Client: The target is the dinitrogenase iron-molybdenum cofactor biosynthesis protein from Clostridium carboxidivorans.

Target sequence: MLLAYSKYILYIKECLNIEFFMKLQFEFGGEFMNYKVAFVSNDGKNVNENFETSRKLFIFEIKENIAEYLETRESDLCFEERGHNEKHMKTLLNLISDCKAIFVKNIGYMALVFLKFNGIKAFETDYSISDVIEGILSSSFEI

Starting minibinder: QRRARLTVKPRKGGPPMSLAESFAELIQQVAEQLEEIDPELYREAKRRLDAARNGGDEDVLEDEAFDLFQEMVEKYEIEVDFEEEDEEQ

Structure prediction before any mutation:
């Protein structure tokens, strides 16, 4: 009973992980061109920041099924008292305008609407950057 | 305050326009779907966006588009749905 319960819980967790990584395959699995993806992170290891409050974007270029760290883009704008999100939001949107996708912990409505309009796919997750990258690269091999 | 549920056609491929023009186009689509409910808002949104475009300053165009969207959301509870493409060409 205890062993069977443990296997059931592991199976559920694996199914949830499979769903996220199947979404990666759907988005990236047929891509032949080089493209960029952005990760919103405060430590360069995990996707752990909200889009609208982030200061660091870690940019990777995916080419020929190889991921290469390209650069860290930073917003140096200070928050203003009122309307602080408007100027910061514009800066963030400009910083990822060349990206195919962005990975964030959370994203607000206005940013999401704009990204969707421009065909930039937003993924909400708290996985590590390495795990997401591995998922992207595995999708390109189409098992 | 009225609720407005709007359907927007996403940009599909093609060369990217400036961020300012991209956002202005989105806001123009939103305004167009509000025309029957609020024709004055539609006309004013179009006038302000056109004026900003004619000025040639992309920062001004971006600011105007953000301002217009914020005004529309304050006046209406806007929900934007993106049209799903059933026909892949």
């Amino acid at each position: 009973m205890l062993l069977a319960y443990s296997k059931y819980i592991l199976y559920i967790k694996e199914c949830l992980n499979i769903e996220f990584f199947m979404k990666l395959q759907f988005e990236f699995g047929g891509e032949f061109m080089n493209y960029k993806v952005a990760f919103v992170s405060n430590d360069g290891k995990n996707v752990n920041e909200n889009f609208e409050t982030s200061r660091k974007l870690f940019i990777f270029e995916i080419k020929e099924n190889i991921a290469e760290y390209l650069e860290t883009r930073e917003s140096d704008l200070c928050f203003e008292e009122r309307g602080h999100n408007e100027k910061h939001m514009k800066t963030l949107l400009n910083l990822i305008s060349d990206c195919k996708a962005i990975f964030v912990k959370n994203i607000g409505y206005m940013a999401l609407v704009f990204l969707k309009f421009n065909g930039i796919k937003a993924f909400e997750t708290d996985y590590s950057i390495s795990d997401v990258i591995e998922g992207i690269l595995s999708s390109s091999f189409e098992i | 305050q009225r609720r407005a549920r709007l359907t927007v056609k996403p940009r599909k491929g093609g060369p990217p326009m400036s961020l300012a023009e991209s956002f202005a186009e989105l806001i123009q689509q939103v305004a167009e779907q509000l025309e029957e409910i609020d024709p004055e808002l539609y006309r004013e949104a179009k006038r302000r966006l056109d004026a900003a475009r004619n000025g040639g300053d992309e920062d001004v165009l971006e600011d105007e588009a953000f301002d217009l969207f914020q005004e529309m959301v304050e006046k209406y509870e806007i929900e934007v749905d993106f049209e799903e493409e059933d026909e892949e060409q």

Consultant: Every structure and outcome here comes from computational prediction, with nothing measured in an assay.

Client: The first step mutates the binder with F23W and I27A. F23, in helix 1, rests against target F114, while I27 makes no lasting contact.

Consultant: Predicted affinity rises, and this becomes the incumbent. W23 keeps F114 and adds target M110, and binder helix 3 gains contacts too. The larger ring probably covers more hydrophobic surface, though I27A may contribute.

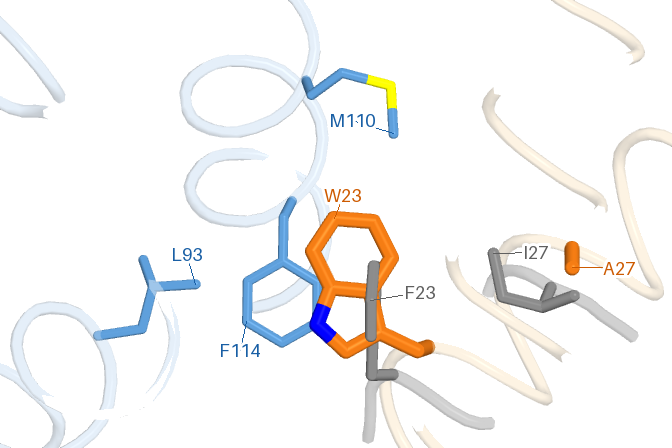
F23W and I27A near target L93, M110 and F114, with old side chains gray, new ones orange and target residues blue. In every panel, a dashed line is a polar contact in that particular model; the text counts only contacts that most of the models share.

Client: What about R11I with S22Y? Loop residue R11 lies against target F117, pairing backbone to backbone, and S22 touches target F114. Both hydrogen-bond to target N118.

Consultant: Predicted affinity falls sharply, and no reliable pose emerges. Isoleucine has no side-chain hydrogen bond to offer, and tyrosine may be too bulky for serine's place.

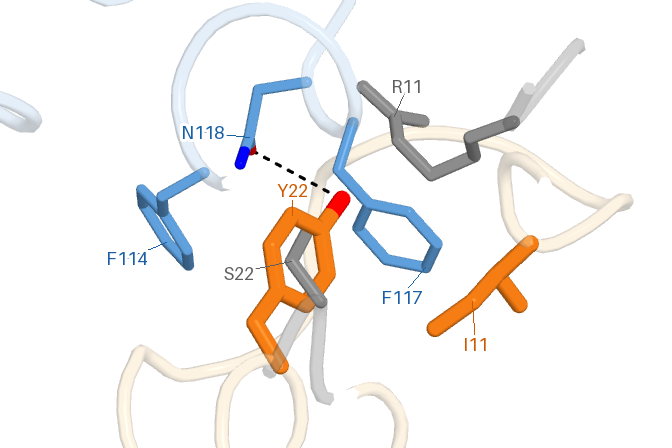
S22Y and R11I with target F114, F117 and N118.

Client: And K9Q with S22T? K9, in a loop, only grazes target F117; S22 has those same F114 and N118 contacts.

Consultant: Predicted affinity is lower. Q9 still grazes F117. T22 packs against F114 and F117 but loses the N118 hydrogen bond, perhaps because its extra methyl misaligns the hydroxyl.

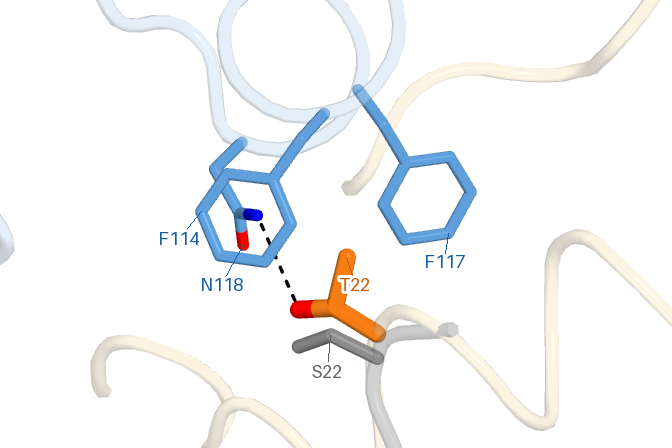
S22T with target F114, F117 and N118.

Client: Next come V8M and F66Y. V8, on strand 1, meets target F117; F66, in helix 3, contacts target E86, M89 and M110.

Consultant: The pair gives higher predicted affinity and is carried forward. M8 keeps F117, which binder Q29 now also reaches, and Y66 adds target K90. Tyrosine plausibly suits this partly charged patch, but either mutation could be responsible.

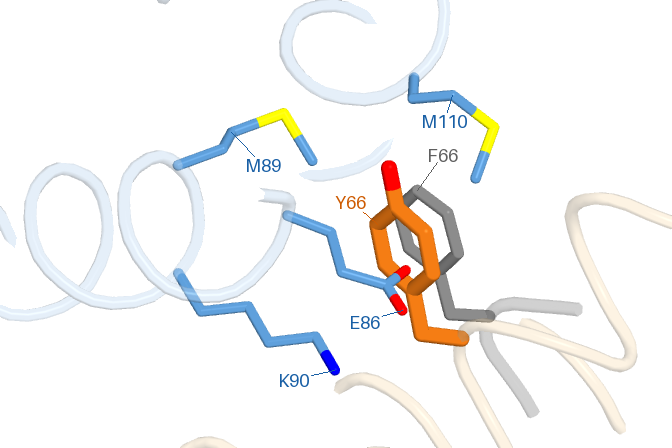
F66Y with target E86, M89, K90 and M110.

Client: How about W23E and L26M in helix 1? W23 now touches target L93, M110 and F114, and L26 touches target V113, F114 and F117.

Consultant: There is a steep fall in predicted affinity, with no dependable pose. A charged glutamate against that hydrophobic surface is the likelier culprit, although methionine isn't tested alone.

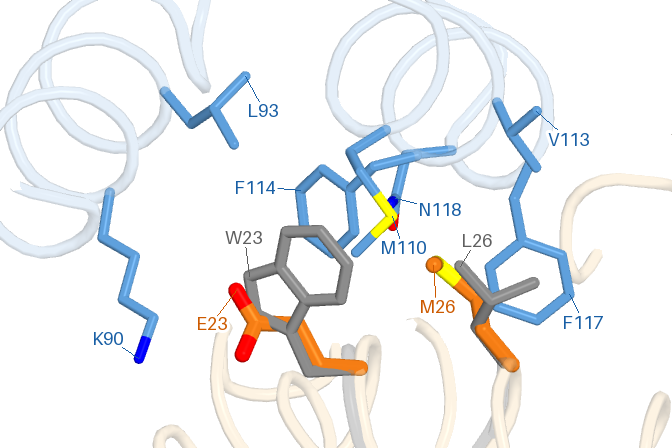
L26M and W23E, overlaid on the earlier pose, with target residues including L93, M110, V113, F114 and F117.

Client: Then Q29L and E62D? Q29, in helix 1, leans on target F117, and E62, in helix 3, on target K90.

Consultant: Predicted affinity is about the same, so the incumbent stays. L29 keeps F117 and D62 forms a salt bridge with K90, while binder L19 loses target N94. Small gains and losses may cancel.

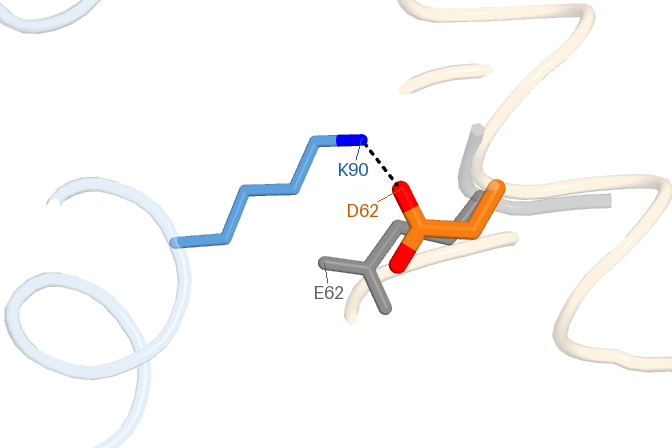
E62D with target K90.

Client: What do P15I, Q70K and V80I do? Loop residue P15 has no steady partner, and Q70, in helix 3, touches target M110. V80, on strand 2, contacts target V113 and makes a backbone hydrogen bond to target Y109.

Consultant: Predicted affinity rises, making this the incumbent. I15 reaches target S97, N118 and I120. K70 keeps M110 and forms a salt bridge with target E86, while I80 retains the backbone bond but loses V113. Added packing and charge pairing are both plausible causes.

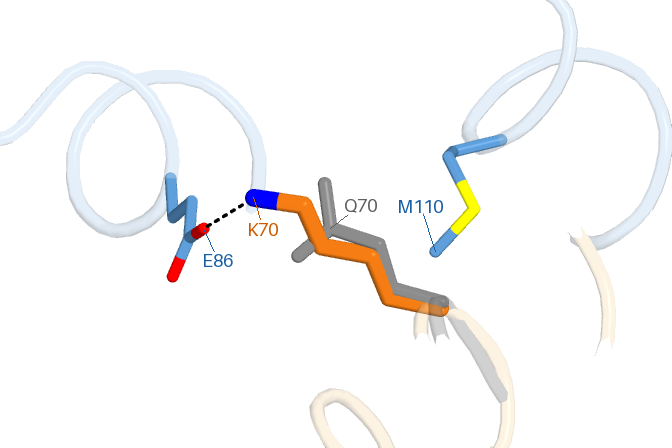
Q70K with target E86 and M110.

Client: Now R11E, L19M and S22N. R11 and S22 still hydrogen-bond to target N118, and L19, in helix 1, sits against target N94 and F114.

Consultant: With these, predicted affinity falls. M19 adds target L93 and N22 preserves its N118 bond. E11 holds target F117 but loses N118, which may explain the decline, though the mutations aren't separated.

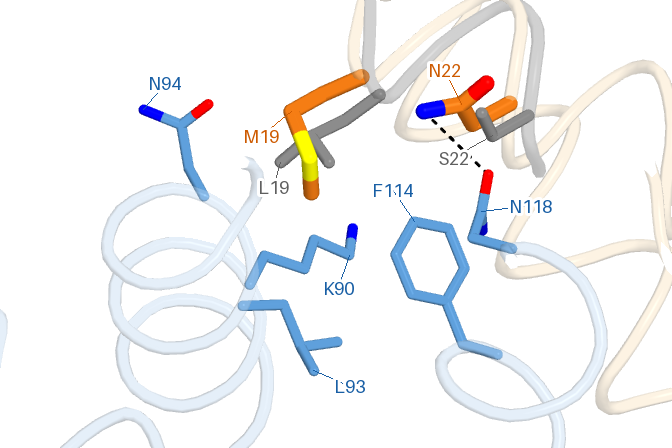
L19M and S22N with target K90, L93, N94, F114 and N118.

Client: What of G14S, E25F and I78E? Loop residue G14 brushes target N118, E25 in helix 1 touches target F117, and loop residue I78 hydrogen-bonds through its backbone to target Y109.

Consultant: Predicted affinity is far lower. The pose shifts, and neither S14 nor E78 holds a contact. F25 meets F117, but binder M8 and Q29 lose it, suggesting that the new ring crowds them out.

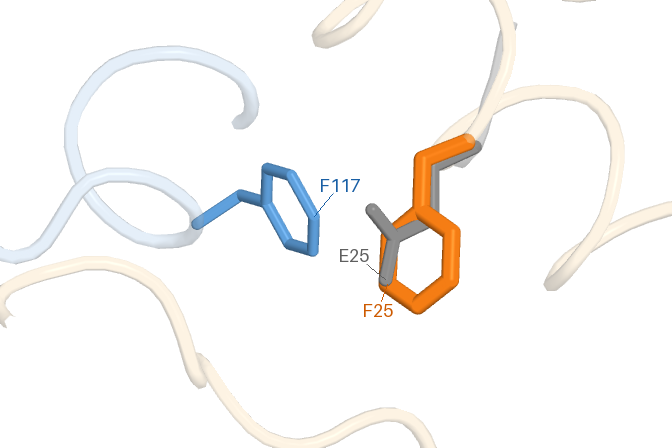
E25F with target F117, the old binder overlaid on the new pose.

Client: And L19Q with I78T? L19 contacts target N94 and F114, and I78 has that backbone bond to target Y109.

Consultant: Predicted affinity falls a long way, leaving no trustworthy pose. Both mutations make a hydrophobic side chain polar, which could weaken packing against the target or within the binder.

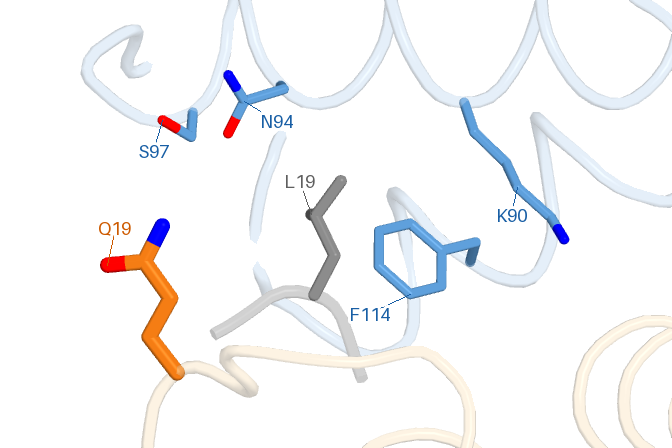
L19Q, overlaid on the earlier pose, with target K90, N94, S97 and F114.

Client: Take G14E and I37R. G14 just skims target N118, and I37, in helix 1, has no regular target contact.

Consultant: Lower predicted affinity results. Neither new residue engages the target, so contacts explain little. The loop may need glycine's flexibility, or arginine may disturb the fold.

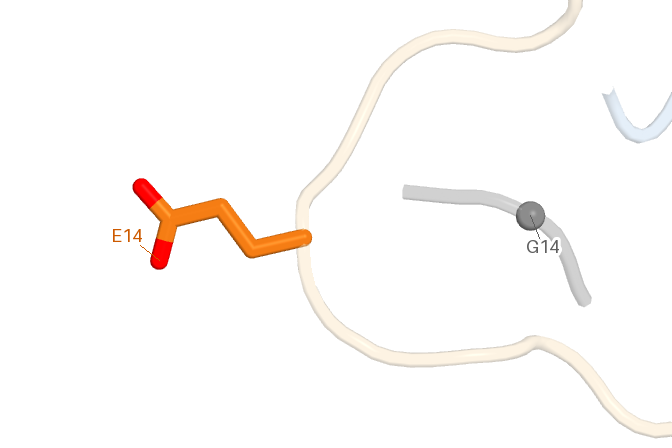
G14E, with the old binder overlaid on the new pose and no target residue close enough to draw.

Client: How do E25D, K70P and F82Y fare? E25 touches target F117, and K70 pairs with target E86 and touches M110. F82, on strand 2, nestles against target V113, K116 and F117.

Consultant: Predicted affinity is much lower. D25 keeps F117, but P70 loses the salt bridge and Y82 trades its former partners for target K121. Proline probably distorts helix 3, and the hydroxyl may not fit phenylalanine's site.

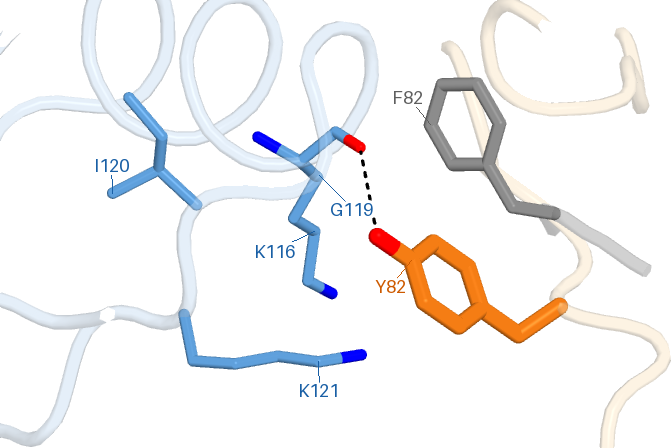
F82Y with target K116, G119, I120 and K121, the old binder overlaid on the new pose.

Client: Consider G14K, W23I and K70E. G14 is at the fringe of target N118, W23 now covers target M89, L93 and F114, and K70 has its E86 salt bridge and M110 contact.

Consultant: Predicted affinity falls heavily. K14 only grazes target S97, I23 keeps just F114, and E70 loses the bridge, while the salt bridges to target K90 rearrange. Reduced hydrophobic coverage and like charges near E86 are the likely costs.

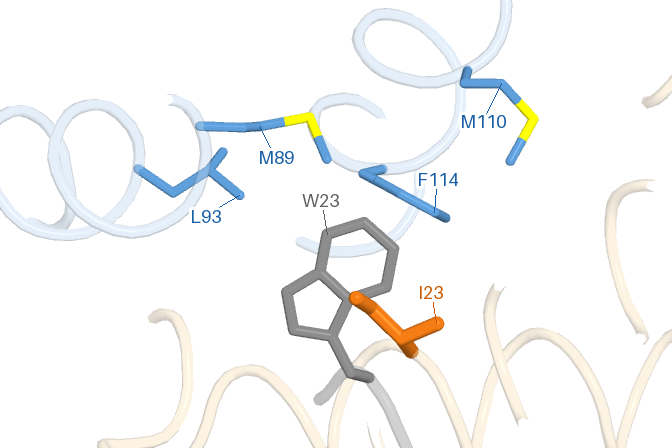
W23I with target M89, L93, M110 and F114.

Client: What happens with M8L and E62Q? M8 rests on target F117, and E62 on target K90.

Consultant: Here predicted affinity is lower. L8 loses F117, perhaps through its different shape, since valine and methionine both reach it. Q62 still touches K90 but lacks the complementary charge, which may also matter.

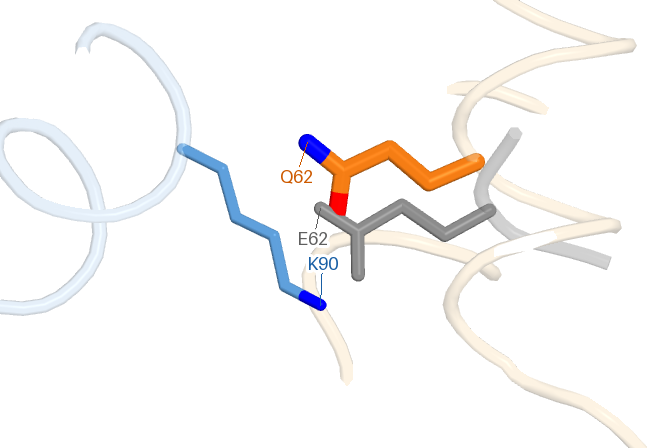
E62Q with target K90.

Client: And E62D, D67N and Q89S? E62 contacts target K90, D67 in helix 3 sits near the like-charged target E86, and the binder's terminal Q89 has no steady contact.

Consultant: Predicted affinity is essentially unchanged, and the incumbent stands. D62 again forms a salt bridge with K90, N67 scarcely reaches E86, and S89 stays free. These charge adjustments seem to matter little, perhaps because water screens them.

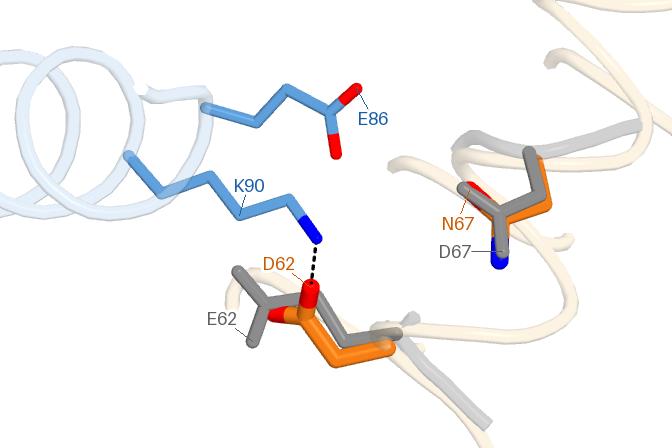
E62D and D67N with target E86 and K90.

Client: What about G14K, W23F and Y66F? G14 brushes target N118, W23 spans target M89, L93 and F114, and Y66 meets target E86, M89, K90 and M110.

Consultant: The fall in predicted affinity is large. K14 has no lasting contact, F23 loses M89, and F66 keeps tyrosine's partners. This fits the earlier gains with tryptophan and tyrosine, but G14K could share the blame.

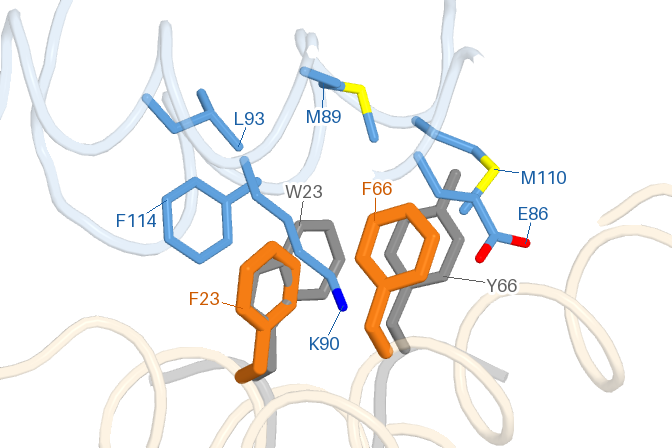
Y66F and W23F with target E86, M89, K90, L93, M110 and F114.

Client: Which design is best overall?

Consultant: The incumbent, carrying V8M, P15I, F23W, I27A, F66Y, Q70K and V80I. Its predicted affinity is far higher than the starting design's, and its interface is modelled confidently.

Final sequence: QRRARLTMKPRKGGIPMSLAESWAELAQQVAEQLEEIDPELYREAKRRLDAARNGGDEDVLEDEAYDLFKEMVEKYEIEIDFEEEDEEQ

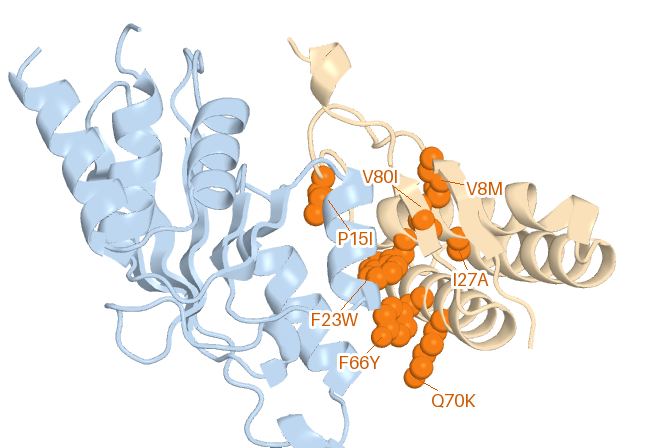
The final complex, with the target pale blue, the binder pale orange and side chains that differ from the start as orange spheres.

Client: So what does this target want from a binder?

Consultant: The predictions favor hydrophobic coverage of its helical face. That means binder W23 over target M89, L93 and F114, binder Y66 against target M89 and M110, and binder M8, L26 and F82 around target F117. Binder L19 and I15 extend the packing.

Around that core, they favor binder R11 and a small S22 hydrogen-bonding to target N118, binder K70 opposite target E86, and an acid at binder position 62 beside target K90. The backbones of binder I78 and I80 hold target Y109.

They disfavor smaller or charged residues at binder position 23, polar ones at 19 and 78, proline or an acid at 70, and replacing G14. These mutations all come in groups, so each individual preference remains an inference.